# Shaping a minibinder against a penicillinase repressor

The target is the penicillinase repressor from Planctomycetia: MPPTEPTERELEALKVLWEREEATVREIFEAMNAGGNTGADGLAYTTVLSLLQVMQQKGLVAFRKEGKAHVYRAKIKRERTFRQLAGGFLERVFDGAVDEYLVHALESRKLSADELDELDAMIAEARRTAKPAIGSKKATTKTTNSQRKGGSR

The starting minibinder is: SEESEEEEEEEEEEEEEEEEELLRELRKLFERIMRRPKRALKRFGSPKVRKEALAEMDTFKRQFNILIN

All structures and binding effects here are computed estimates that only experiments could confirm.

## The second helix and its hydrophobic contacts

The first variant changes L to Y at binder position 67, and predicted binding is greatly reduced. The leucine, near the end of the second helix, nestles among target W18, R78, T81 and F82. Tyrosine may be too bulky or polar there, though the variant yields no reliable pose to inspect.

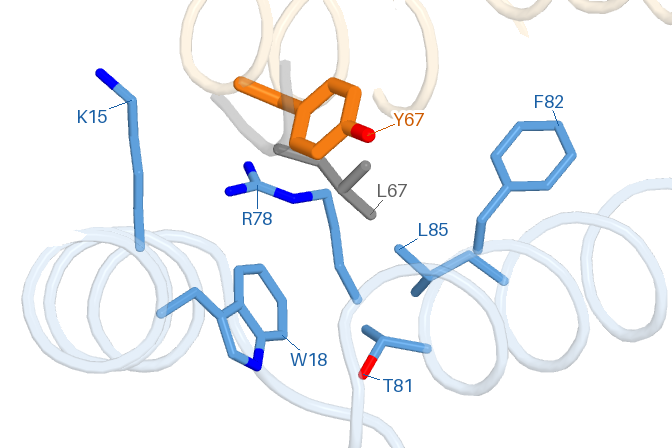
L (gray) to Y (orange) at position 67, overlaid on the earlier pose, with target W18, R78, T81 and F82 in blue. In every panel, a dashed line is a polar contact in that particular model; only those that persist from model to model count as bonds in the text.

Changing F to W at position 60 is predicted to diminish binding. Both rings touch target F82, L85, A86 and F89, but binder M34 loses target F89 while binder P37 gains target F94. The larger ring may disturb the surrounding packing.

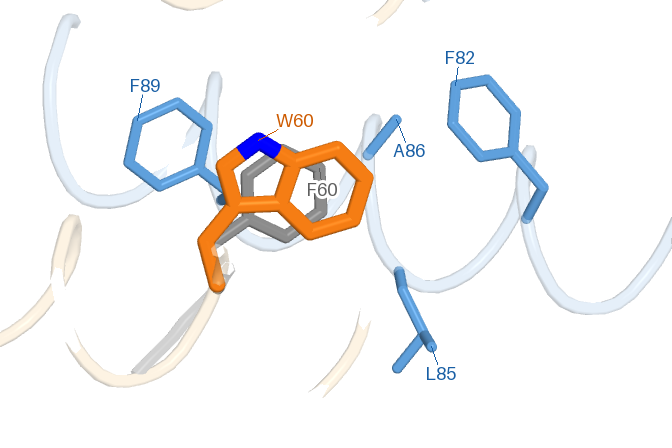
F to W at position 60 in the new pose, beside target F82, L85, A86 and F89.

With E to K at position 52 and Q to K at position 63, predicted binding is improved, giving a new running best. K63 keeps glutamine's contacts with target L11 and L85, adding a salt bridge to E5, a hydrogen bond to the P6 backbone and packing against T7 and E8. Lysine's long stem and positive tip seem suited to this greasy, acidic patch. Position 52 has no lasting contact here, but neither change is tested alone.

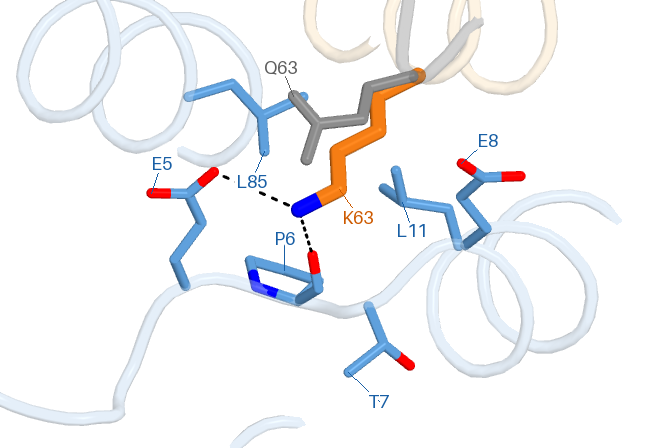
Q to K at position 63 in the new pose, beside target E5, P6, L11 and L85.

A variant with F to L at position 60 scores below the running best. Leucine still reaches target L85 and F89 but gives up F82 and A86, suggesting that it is too small to span this hydrophobic surface.

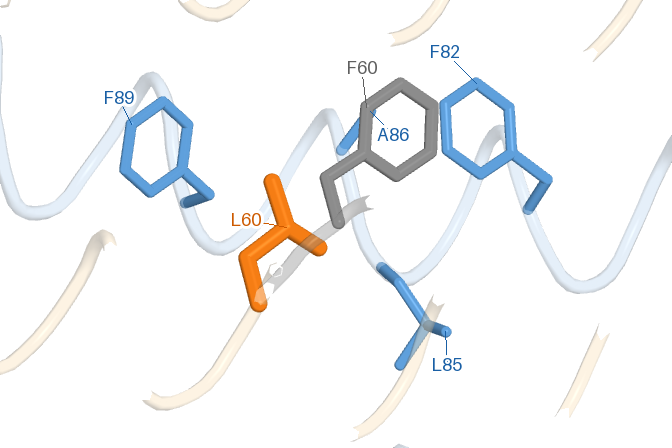
F to L at position 60, facing target F82, L85, A86 and F89.

When K to M at position 63 accompanies I to D at position 68, the modelled interface deteriorates sharply, leaving no trustworthy pose. Methionine cannot form the salt bridge to target E5, and aspartate replaces an isoleucine that only grazes target R78. Either could be responsible.

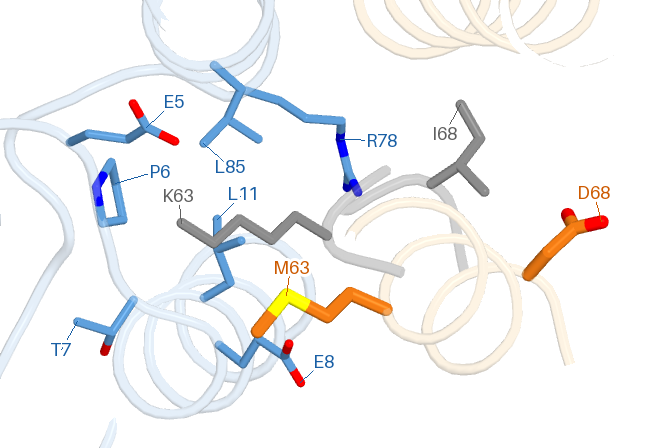
K to M at position 63 and I to D at position 68, overlaid on the earlier pose near target E5, L11 and R78.

## Along both helices

Pairing L to D at position 22 with I to T at position 68 leaves predicted binding essentially unchanged. Packing against target E79 gives way to neighbouring negative charges, while position 68 still just brushes target R78. Binder L26 gains contact with R78, perhaps compensating. Neither change is kept.

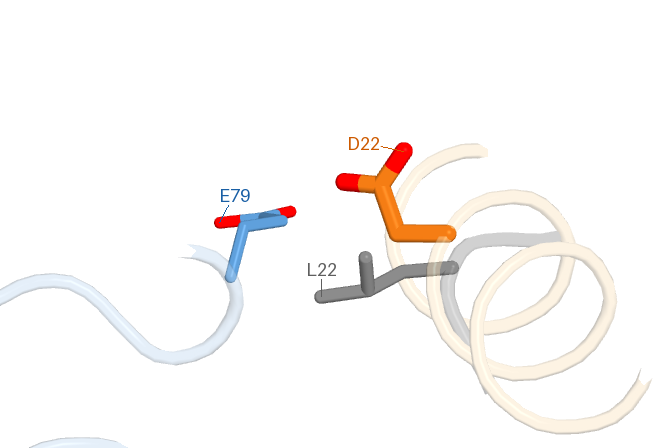
L to D at position 22 in the new pose, beside target E79.

Together, I to Y at position 66 and L to S at position 67 are predicted to diminish binding greatly. The isoleucine lies against target E8, L11 and E12, but the variant cannot be placed reliably. Small, polar serine may leave leucine's pocket unfilled, although the tyrosine could also contribute.

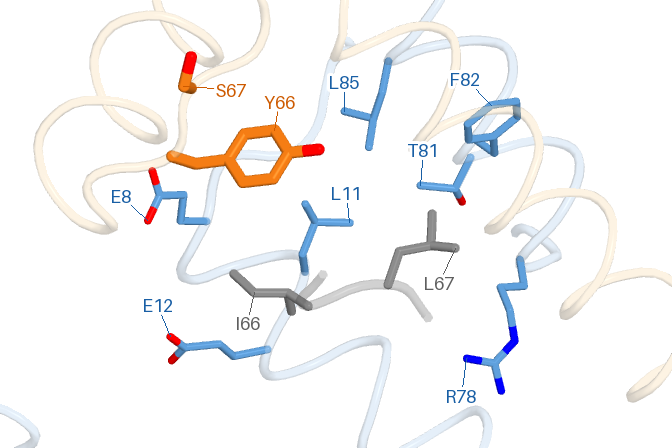
I to Y at position 66 and L to S at position 67, overlaid on the earlier pose near target E8, L11, R78 and F82.

The variant carrying L to W at position 29 and R to H at position 39 scores far below the running best. Tryptophan reaches beyond target F82 to A86 and L90, yet binder F30 and I33 lose F82, and binder P37 loses target F89. Histidine also drops arginine's salt bridge to target E118. Both crowding and lost charge are plausible causes.

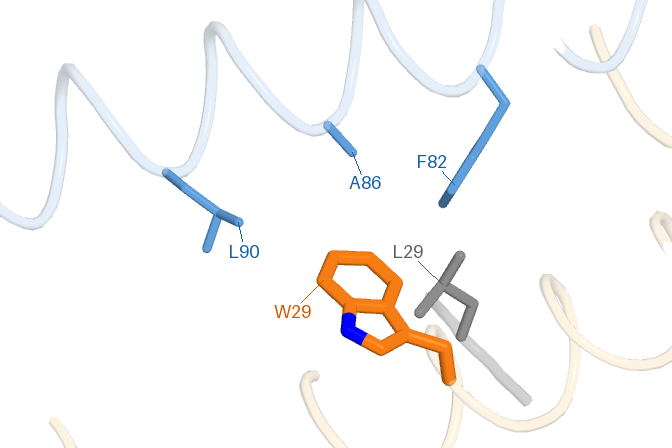
L to W at position 29, against target F82, A86 and L90.

After R to A at position 36 and F to V at position 60, predicted binding is greatly reduced. Valine holds only target F89, and alanine loses arginine's faint contacts. The binder shifts, and its F44 leaves target Y101. The shrunken side chain at 60 is a likely contributor, given the leucine result.

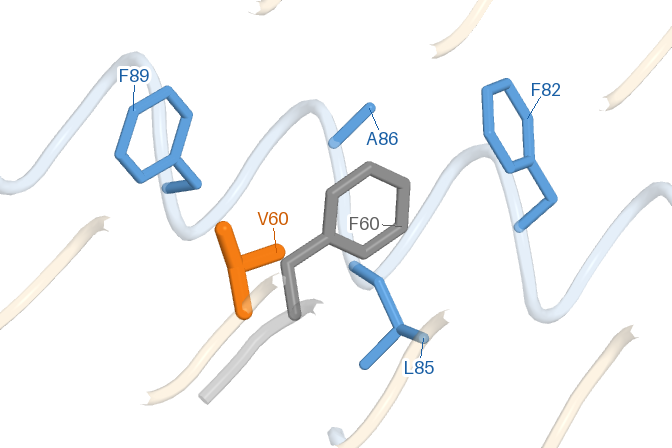
F to V at position 60, with target F82, L85, A86 and F89.

Combining R to N at position 43 with N to D at position 69 makes the modelled interface deteriorate severely, with no dependable pose. R43 only skims target D114 and E115, as N69 does target K15 and E19. Such light contacts hardly explain the loss, though a more negative binder may suit these acidic surroundings poorly.

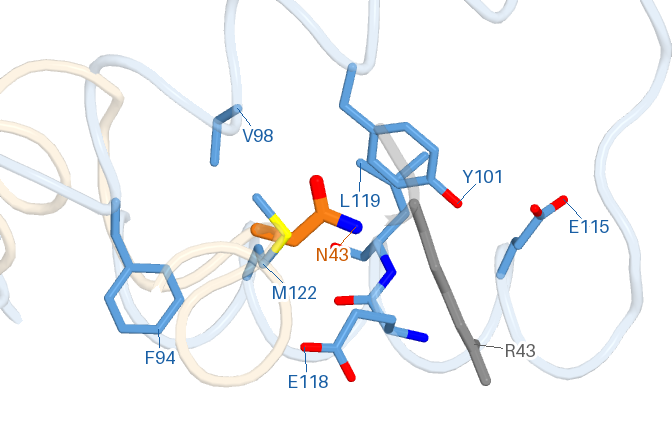
R to N at position 43, overlaid on the earlier pose near target E115, E118 and L119.

Changing L to E at position 29 and R to M at position 36 is predicted to boost binding, and both join the running best. Methionine packs against target M122 and E125, where arginine makes only glancing contacts nearby. E29 retains target F82 despite approaching the like-charged E125, and binder M34 loses target F89. Methionine's flexible, nonpolar chain may drive the gain, but its effect is not isolated.

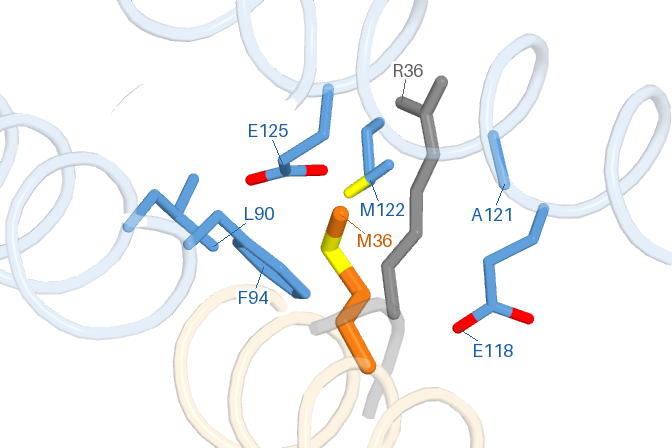
R to M at position 36, among target F94, E118, M122 and E125.

## Around target F82, F89 and V93

With A to E at position 53, predicted binding is reduced. Glutamate keeps target V93 and adds a hydrogen bond to Y101. Elsewhere, despite some new packing, binder I33 loses target F82 and binder M36 loses target M122. Accommodating the longer side chain may cost more than it returns.

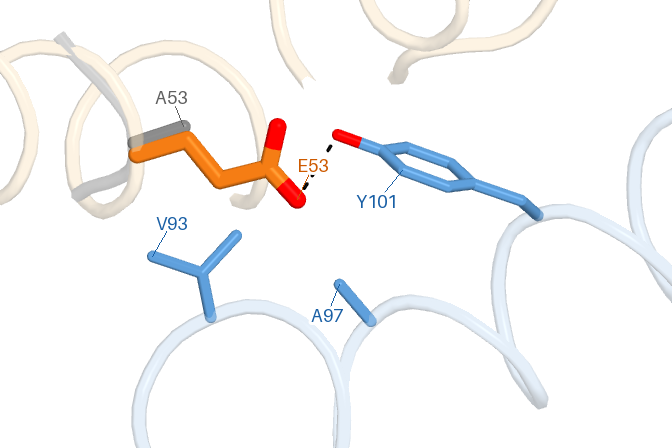
A to E at position 53 in the new pose, near target V93, A97 and Y101.

The change of L to F at position 67 scores below the running best. Phenylalanine preserves leucine's contacts, including the backbone hydrogen bond to target R78, but binder F60 loses target F82. As with tyrosine, a ring may fit awkwardly here.

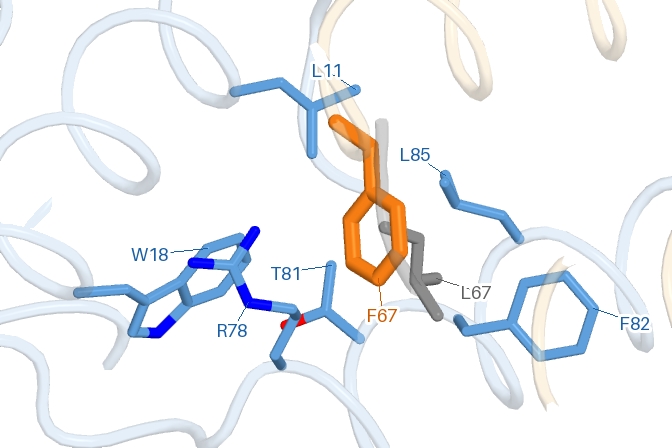
L to F at position 67, among target W18, R78, T81 and F82.

On changing P to T at position 37, the modelled interface improves, and this becomes the running best. Threonine keeps target F89 and trades V93 for F94. Binder F44 gains target L119, while binder N69 loses a backbone hydrogen bond to target K15. Proline tends to kink helices, so removing it may help the first helix settle.

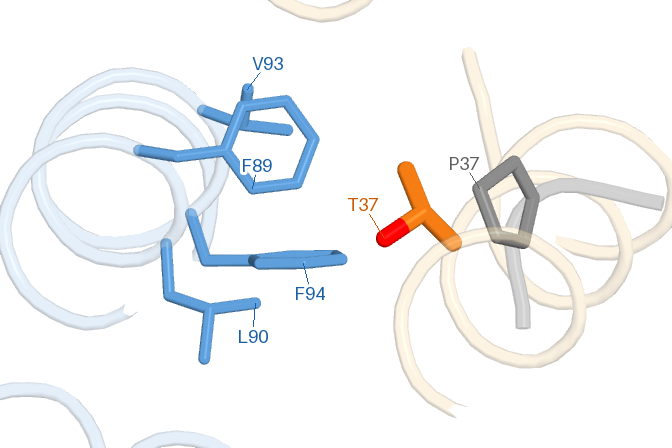
P to T at position 37, beside target F89, L90, V93 and F94.

## From target L11 to L90

Making E to M at position 25 and K to F at position 63 leaves predicted binding about the same, so neither is retained. Methionine makes a new contact with target E79. Phenylalanine keeps the packing on target T7, E8, L11 and L85 but forfeits the polar bonds to E5 and P6.

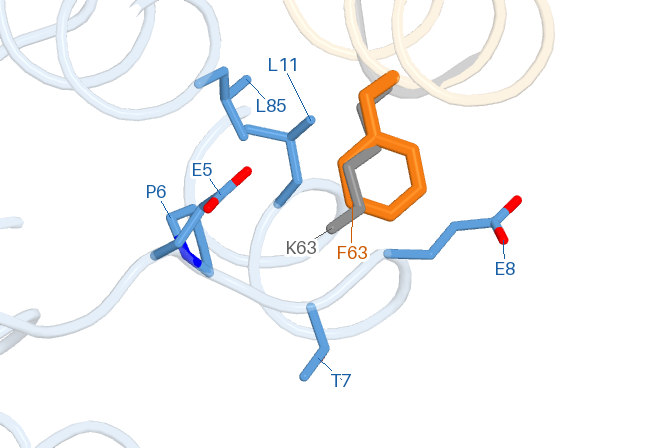
K to F at position 63, near target E5, P6, L11 and L85.

The pair G to N at position 45 and F to N at position 60 is predicted to diminish binding. Loop position 45 loses a faint touch on target Y101. N60 keeps target F89 and hydrogen bonds to R92 but abandons F82, L85 and A86. The polar bond probably cannot replace that hydrophobic coverage, though the loop change may matter too.

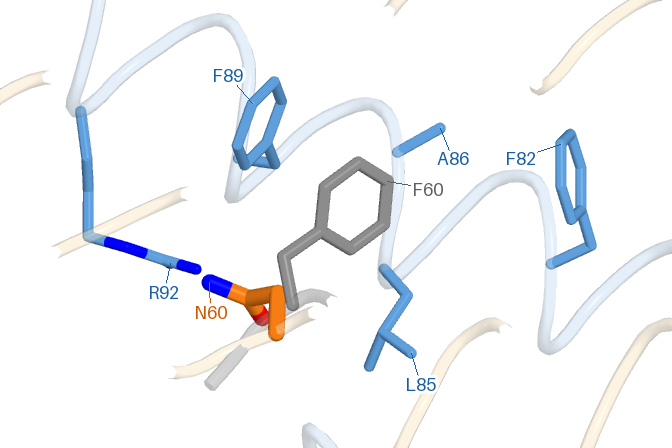
F to N at position 60, facing target F82, L85, F89 and R92.

A variant with V to L at position 49 and L to I at position 67 scores about level with the running best and is not kept. Isoleucine retains leucine's partners and adds target L11 and L85, while L49 leaves target A97 and merely grazes V93. The pocket seems to accept a similarly sized aliphatic residue, unless opposing effects cancel.

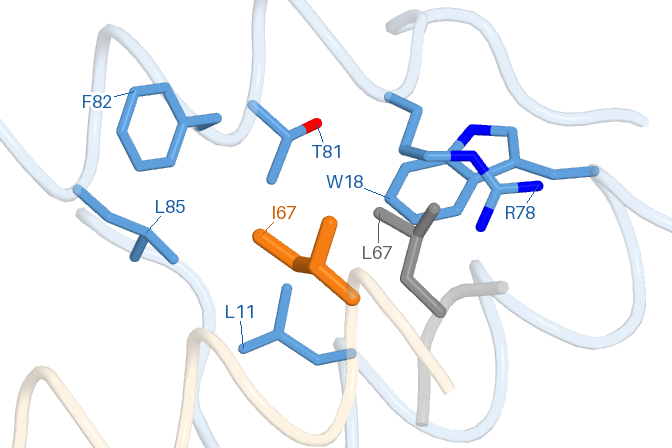
L to I at position 67, among target L11, W18, F82 and L85.

Made alone, K to F at position 63 leaves predicted binding effectively unchanged, and lysine stays. The bonds to target E5 and P6 again disappear, while binder L67 gains target L11. Nonpolar packing may compensate, so the salt bridge appears dispensable.

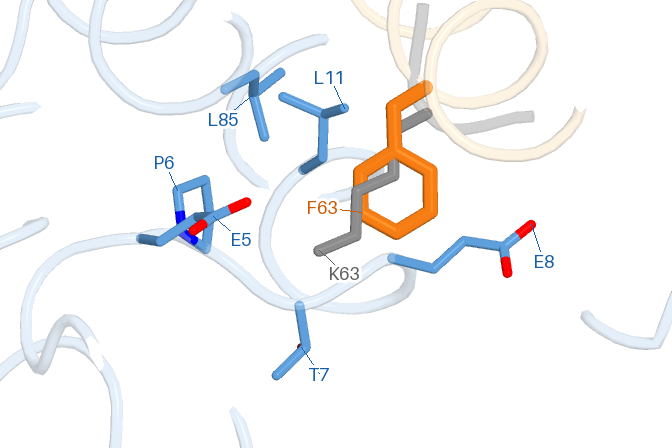
K to F at position 63, with target E5, T7, E8, L11 and L85.

Changing I to L at position 33 makes little difference to predicted binding and is not carried forward. Leucine holds target L90 but releases F89, which binder M34 picks up, possibly covering for its neighbour.

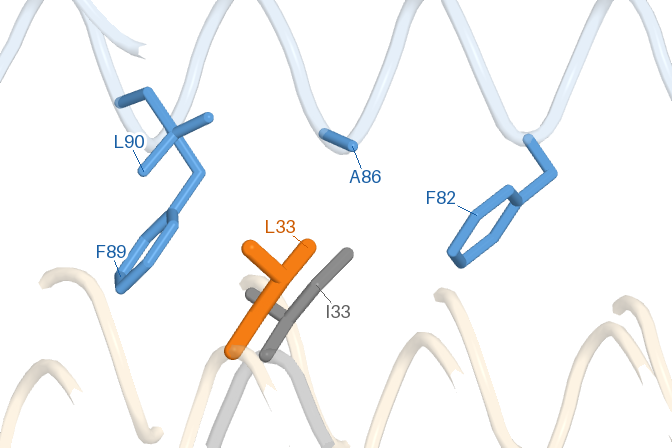
I to L at position 33, beside target F82, A86, F89 and L90.

## The whole interface

The overall best design carries E29, M36, T37, K52 and K63. It scores far above the start, and its interface is predicted with confidence.

Its sequence is: SEESEEEEEEEEEEEEEEEEELLRELRKEFERIMRMTKRALKRFGSPKVRKKALAEMDTFKRKFNILIN

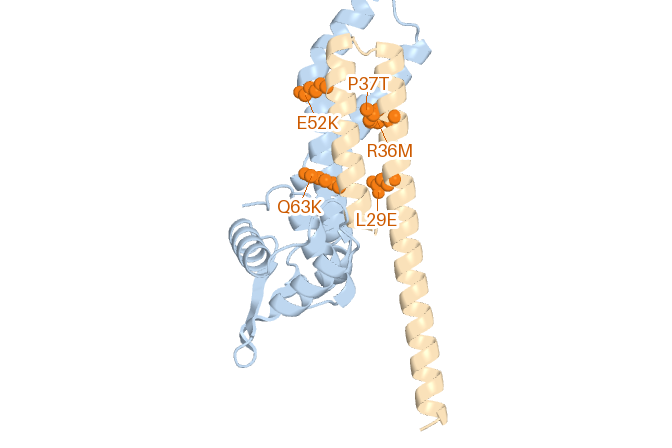
The final complex, with the target pale blue, the binder pale orange and side chains that differ from the start as orange spheres.

The predictions favor a hydrophobic face over target F82, L85 and F89, with closely matched side chains. Binder position 60 does best with phenylalanine, ahead of larger tryptophan or smaller leucine. Position 67 suits leucine, and perhaps isoleucine, rather than a ring. On the binder's first helix, L26, F30 and I33 extend this face, threonine beats proline at 37, and methionine at 36 appears useful against target M122.

Around that core, the predictions favor a substantial side chain at binder position 63, either lysine or phenylalanine, and support keeping R39 and R43 opposite target E115 and E118. They argue against small or polar residues at 60 and 67, and against additions that win local contacts while displacing established packing.